Target, a cyclic nucleotide-binding domain-containing protein from Actinomycetota: MARDAWLNHLAQVPLFAECDKKQLQQVAAATIEVNIDAGKVLVREGDPGHECFVILDGTASVVRKGENIATLGAGDVVGELAPLTGGNRTATVTAESAMDVLVIGQREFAGLLDEVPGLAVRVLQNLAHRMIELEELAFK
Starting binder, an 81-residue minibinder: MSLLERLERAFSRRVRLLRNYRATSRAARREARREVLEAVRAIPREEGRRALELLERRFGGGPIGAAKLDAIARAKQERRN

The binder faced a site built largely from the target's C-terminal helices. Leu124, Leu127, Met131, Ile132, Leu134 and Phe139 gave it a greasy surface, with the acids Glu135 and Glu136 among them. Beside it lay a strand and loop region carrying Arg64, Lys65 and Glu67. Each variant was built on the incumbent, meaning the best design so far. Every structure and every outcome here was computed by a model scoring the interface; nothing was measured in a laboratory.

## Variant 1: Arg14Tyr

With Arg14Tyr applied to the binder, binding was predicted to go up, and the swap was carried forward. Arg14, on the binder's first helix, had rested on target Met131 and formed a salt bridge with target Glu135. Tyr14 kept Met131, added Ile132, and exchanged the salt bridge for a hydrogen bond to Glu135. An aromatic ring that can also hydrogen-bond probably suited this mix of greasy and acidic residues.

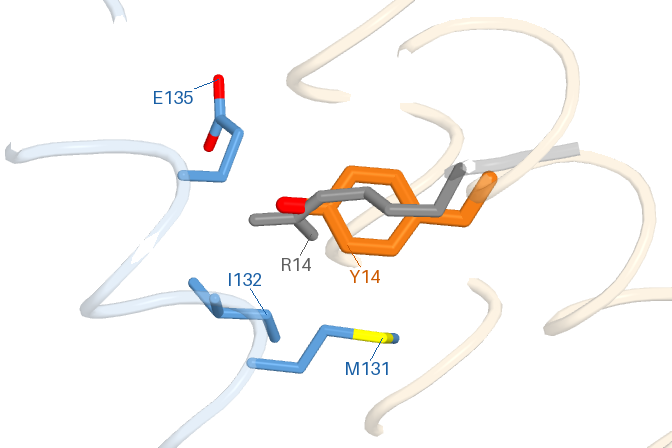
Arg14Tyr in close-up, with the old side chain gray, the new one orange, and target residues Met131, Ile132 and Glu135 blue. In every panel, a dashed line is a polar contact in that particular model; the text follows the consensus of the predictions, so the two can differ.

## Variant 2: Asp70Ser

After Asp70Ser, the binder was predicted to hold on to the target more loosely than the incumbent did, so Asp70 stayed. On the fourth helix, Asp70 had paired its negative charge with target Arg64 and Lys65. Ser70 touched only target Ile69, and the whole pose shifted. Losing a charge that matched two basic residues was the likely cost.

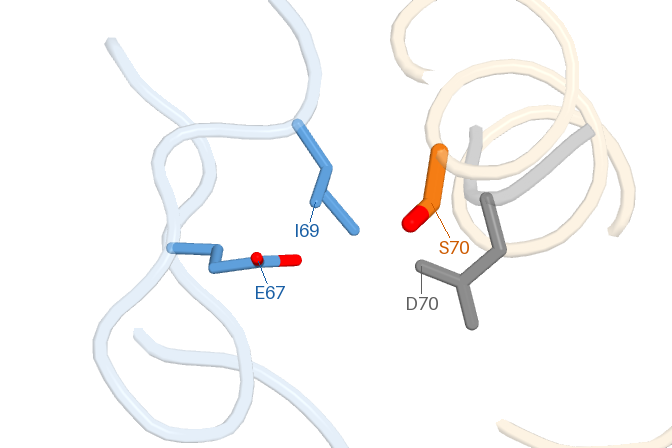
Asp70Ser near target residues Glu67 and Ile69, with the old binder laid onto the new pose.

## Variant 3: Gly62Lys

When Gly62Lys was modeled, the complex with the target was predicted to be destabilized, and the incumbent was kept. This loop position had no steady contact with the target before or after the swap. The pose moved, and binder Asp70 came to rest against target Arg64, but the contacts did not explain the result.

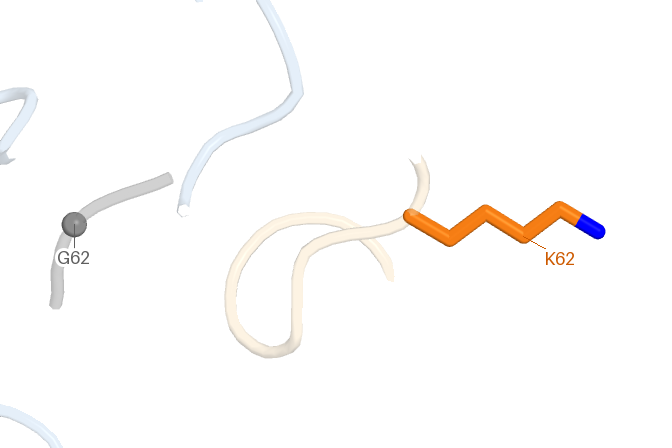
Gly62Lys, with the old binder laid onto the new pose and no target residue close enough to be drawn.

## Variant 4: Tyr21Phe, Ile43Leu, Arg49Val and Ile72Trp

With Tyr21Phe, Ile43Leu, Arg49Val and Ile72Trp applied together, binding was predicted to go down sharply; none was kept. In the incumbent, Tyr21 hydrogen-bonded to the backbone of target Phe139 and lay against its ring, Ile43 met Leu124, Arg49 met Leu113 and bridged to Asp114, and Ile72 met Leu134. The model could not settle on a reliable pose for the variant, so no new contacts could be read. Removing Arg49's charge may have hurt, but the four swaps were never separated.

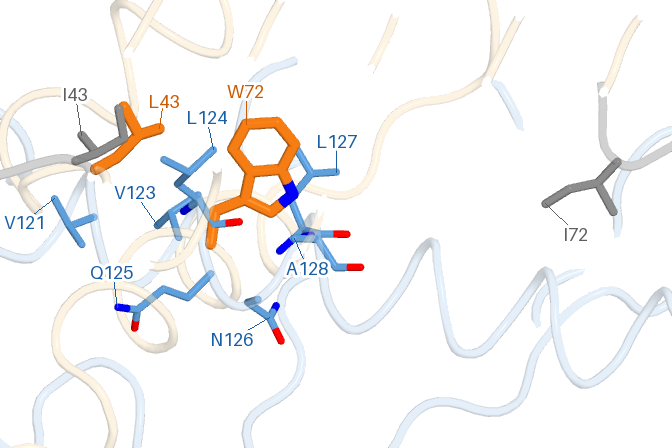
Ile43Leu and Ile72Trp laid onto the earlier design's pose, near target residues Val121, Leu124 and Ala128.

## Variant 5: Leu18Asn, Arg33Tyr, Arg45Ala and Lys76Ser

After Leu18Asn, Arg33Tyr, Arg45Ala and Lys76Ser, the binder was predicted to hold on to the target far more loosely than the incumbent did, and all four were dropped. Leu18 had covered target Glu135 and Phe139; Arg33 had touched Ile132 and bridged to Glu135; Arg45 had reached Pro117 and Gly118; Lys76 had lain on Ala138. Again the modeled pose was too uncertain to interpret. Giving up Arg33's positive charge beside an acid was a plausible part of the loss, though not an isolated one.

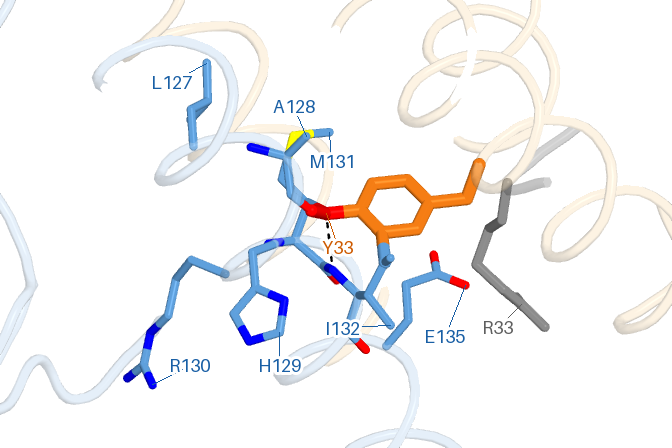
Arg33Tyr in close-up, near target residues Ile132 and Glu135.

## Variant 6: Tyr21Arg, Ile64Thr, Ala66Glu and Lys76Leu

When Tyr21Arg, Ile64Thr, Ala66Glu and Lys76Leu were modeled together, the complex was predicted to be destabilized, and the incumbent stood. Arg21 still lay against target Phe139 but lost Tyr21's hydrogen bond to that residue's backbone. Leu76 kept Lys76's contact with Ala138, position 64 had no steady contact either way, and position 66 had only slight ones. The pose shifted, and binder Arg49 lost target Leu113. The missing hydrogen bond may have contributed, but no single swap could be blamed.

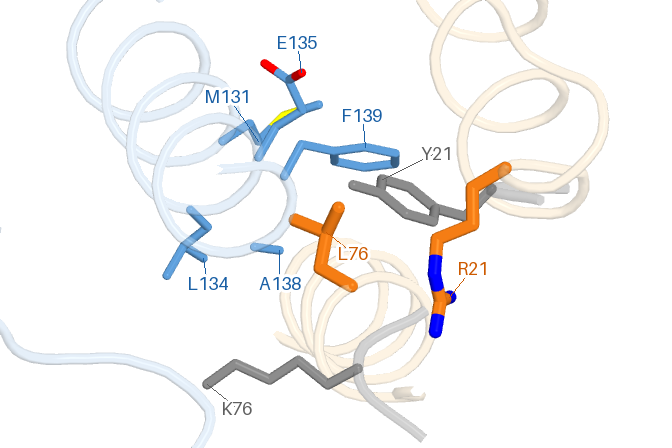
Tyr21Arg and Lys76Leu near target residues Ala138 and Phe139, with the old binder laid onto the new pose.

## Variant 7: Glu56Val and Lys68Phe

With Glu56Val and Lys68Phe applied to the binder, binding was predicted to go up, and both joined the incumbent. On the third helix, Glu56 had contacted and hydrogen-bonded to target Thr85; Val56 touched Leu81, Leu84 and Thr85. On the fourth, Lys68 had met Met131, while Phe68 met Met131 and Leu134. Greasy side chains likely suited these greasy neighbors better than charged ones, though the pair was not split.

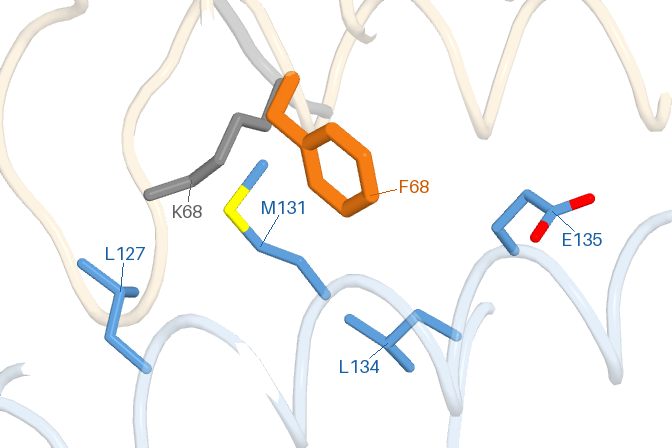
Lys68Phe in close-up, near target residues Met131 and Leu134.

## Variant 8: Phe68Leu and Lys76Gln

After Phe68Leu and Lys76Gln, the binder was predicted to hold on to the target more loosely than the incumbent did, so both swaps were set aside. Leu68 kept Met131 but lost Leu134. Lys76 had hydrogen-bonded to the backbone of target Asn68 and rested on Ala138; Gln76 made only slight contact with Asn68 and Ile69. The smaller side chain at 68 and the weaker reach at 76 both fit the result, and their shares remained unknown.

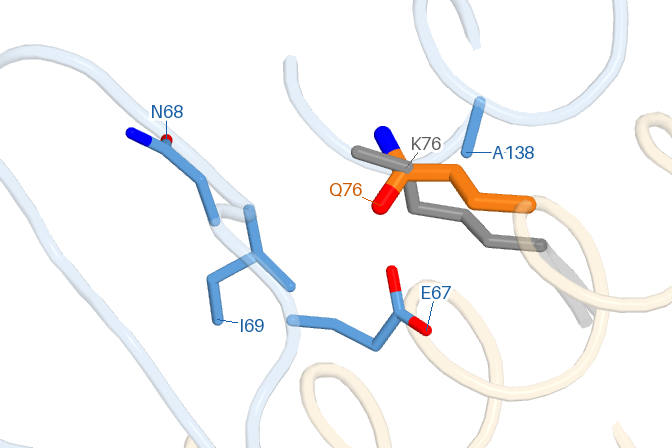
Lys76Gln in close-up, near target residues Asn68, Ile69 and Ala138.

## Variant 9: Gly60Leu

When Gly60Leu was modeled, the complex with the target was predicted to be stabilized, and Leu60 was carried forward. Gly60, on the third helix, had made no steady contact. Leu60 met target Leu81, Leu127 and Met131. Binder Ile64 lost its contacts with Leu127, Met131 and Leu134, while Arg33 gained a salt bridge with Glu136. A greasy side chain among greasy residues was the simplest explanation.

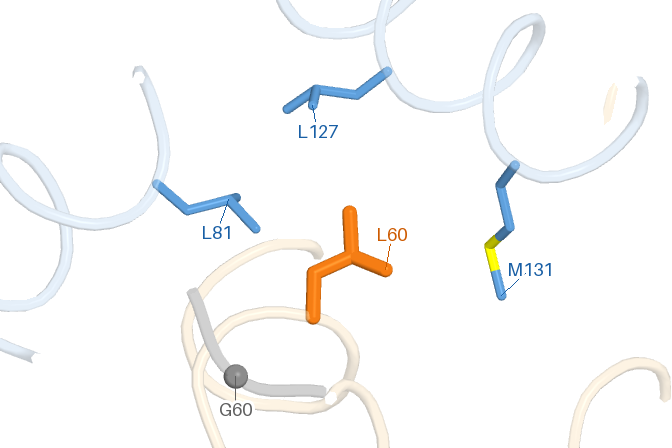
Gly60Leu near target residues Leu81, Leu127 and Met131, with the old binder laid onto the new pose.

## Variant 10: Arg45Pro

With Arg45Pro applied to the binder, binding was predicted to stay about flat, and the incumbent kept Arg45. That residue, on the third helix, had bridged to target Glu18 and touched Gly118. Pro45 lost the salt bridge but lay against both Pro117 and Gly118. The new contact may have offset the lost charge pairing.

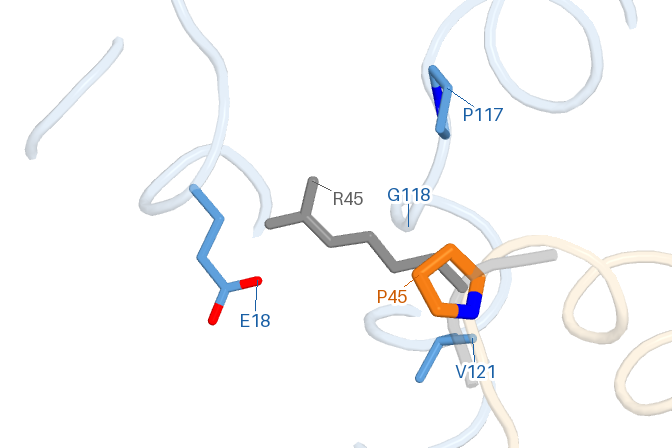
Arg45Pro in close-up, near target residues Glu18, Pro117 and Gly118.

## Variant 11: Arg33Trp

After Arg33Trp, the binder was predicted to hold on to the target far more loosely than the incumbent did, and Arg33 stayed. On the second helix, Arg33 had touched Ile132 and formed salt bridges with target Glu135 and Glu136. Trp33 covered Ala128, Met131 and Ile132 instead, and binder Tyr14 lost its contacts with Met131, Ile132 and Glu135. Extra greasy contact apparently did not repay the loss of positive charge beside two acids.

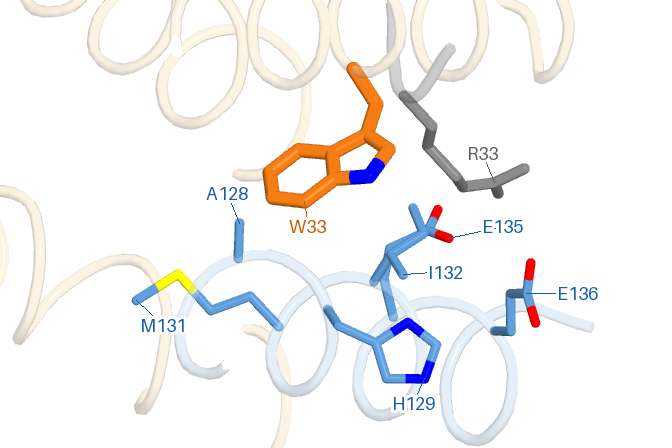
Arg33Trp in close-up, near target residues Met131, Ile132, Glu135 and Glu136.

## Variant 12: Tyr21Leu, Arg26Lys, Leu69Val and Lys76Arg

When Tyr21Leu, Arg26Lys, Leu69Val and Lys76Arg were modeled together, the complex was predicted to be destabilized, and none was kept. Leu21 still met target Phe139 but could not replace Tyr21's hydrogen bond to its backbone. Val69 kept Arg64 and gained Ile69 but lost Thr90. Lys26 lost a slight contact with Lys140. Arg76 actually gained contacts, including a hydrogen bond to the backbone of Asn68. The lost tyrosine hydrogen bond was one possible cause among several.

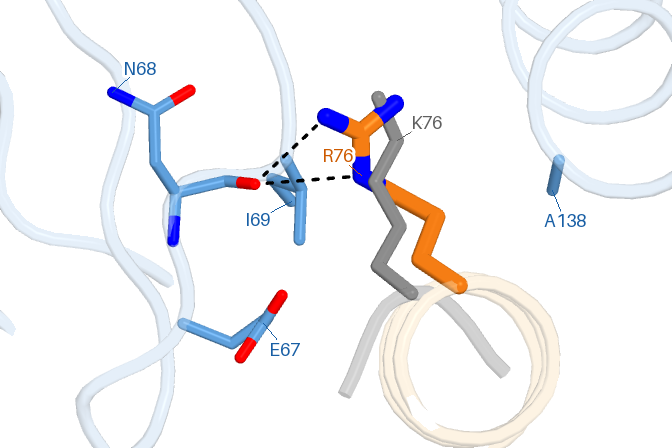
Lys76Arg in close-up, near target residues Asn68, Ile69 and Ala138.

## Variant 13: Leu55Phe

With Leu55Phe applied to the binder, binding was predicted to go down, so Leu55 remained. On the third helix, Leu55 had met target Leu124 and Leu127; Phe55 met only Leu124. Nearby, binder Tyr14, Val36 and Ile43 each lost a contact with the target. The larger ring probably fitted this spot less well than leucine.

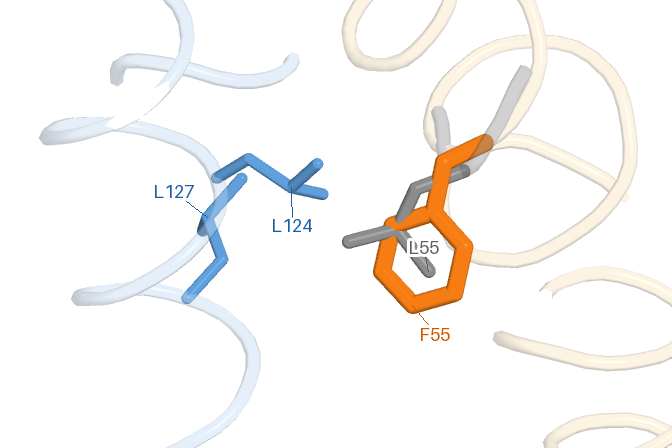
Leu55Phe in close-up, near target residues Leu124 and Leu127.

## Variant 14: Arg33Phe, Leu52Phe, Leu69Glu and Lys76Glu

After Arg33Phe, Leu52Phe, Leu69Glu and Lys76Glu, the binder was predicted to hold on to the target far more loosely than the incumbent did, and all were dropped. Arg33 had bridged to Glu135 and Glu136, Leu52 had touched Leu84, Leu113, Ala120, Val123 and Leu124, Leu69 had met Arg64 and Thr90, and Lys76 had met Ile69. No dependable pose emerged. The loss of Arg33's charge was a likely contributor, given the previous result with tryptophan alone, but the other shares were unknown.

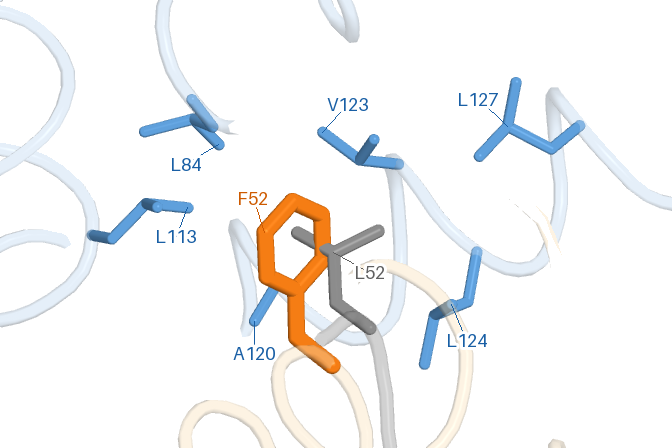
Leu52Phe in close-up, near target residues Leu84, Leu113, Val123 and Leu124.

## Variant 15: Val15Ile, Gly61Tyr, Ala66Asp and Ala73Val

When Val15Ile, Gly61Tyr, Ala66Asp and Ala73Val were modeled together, the complex was predicted to be stabilized, and all four joined the incumbent. Ile15 made the same slight contact with Met131 as before. In the loop, Tyr61 met Thr85, Gly87 and Thr90 and hydrogen-bonded to the backbone of Asn88, where Gly61 had barely reached Thr85. Asp66 replaced a hydrogen bond from its own backbone to target Arg64 with a salt bridge. Val73 added Arg64 to Ala73's contact with Glu67. The new polar and charged pairings plausibly helped, but credit could not be divided.

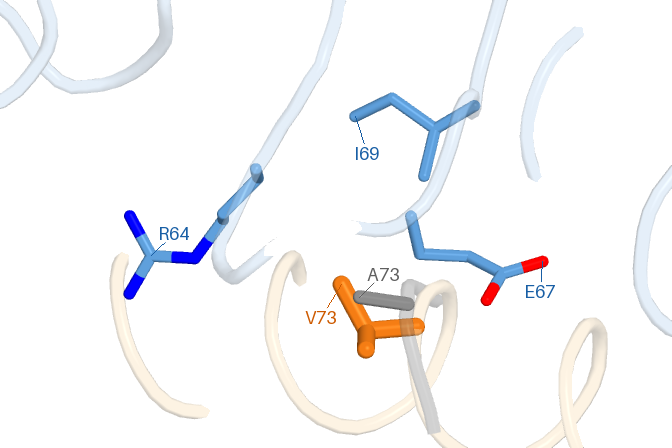
Ala73Val in close-up, near target residues Arg64 and Glu67.

## Variant 16: Ile43Arg

With Ile43Arg applied to the binder, binding was predicted to go down sharply, and Ile43 stayed. This loop residue had rested on target Leu124; Arg43 held no steady contact. Binder Arg29 gained a salt bridge with Glu135, yet that did not rescue the variant. A charged side chain was probably a poor match for a greasy leucine.

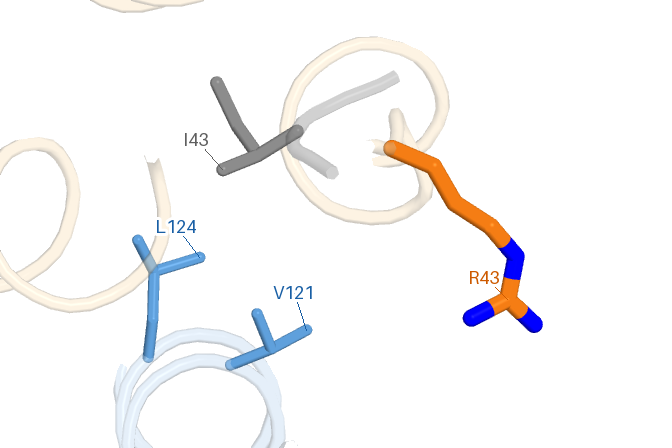
Ile43Arg in close-up, near target residues Val121 and Leu124.

## The final design

The best design was the incumbent from variant 15, predicted to bind far better than the start: MSLLERLERAFSRYIRLLRNYRATSRAARREARREVLEAVRAIPREEGRRALELLVRRFLYGPIGDAFLDAIVRAKQERRN

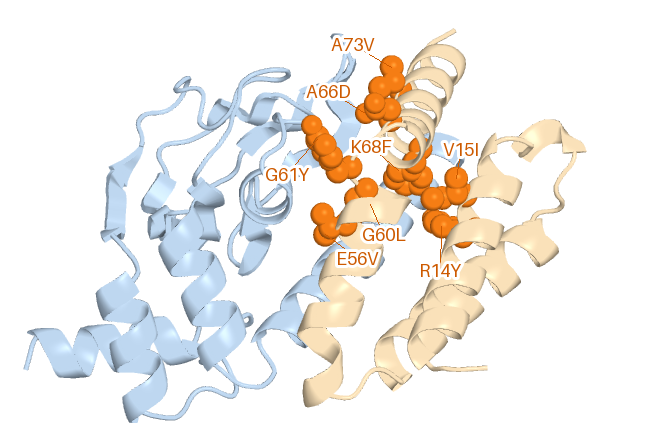
The whole final complex, with the target pale blue, the binder pale orange, and the side chains that differ from the start shown as orange spheres.

## What this target wanted from a binder

The predictions favored a greasy core edged with well-placed charge. Leucine at 55 and 60 and isoleucine at 43 suited the target's Leu81, Leu124, Leu127 and Met131. Phenylalanine at 55 did worse, and arginine at 43 did much worse. Valine at 56 and phenylalanine at 68 also looked favorable, though they arrived together.

Around that core, the predictions favored Tyr14 beside Glu135, Arg33 facing Glu135 and Glu136, and Asp70 facing Arg64 and Lys65. Every aromatic replacement at 33 accompanied a large predicted loss, and tryptophan showed it alone. Tyr61 and Asp66 looked useful near Asn88 and Arg64, but came in a group. Tyr21 and Lys76 were best left alone, with the caution that their replacements were tested only in combinations.

Position 45 seemed tolerant of proline, while Gly62 was better kept even though the contacts gave no reason. Above all, the predictions advised against putting charge on Leu124 or trading away a charge that already faced its opposite at 33 or 70.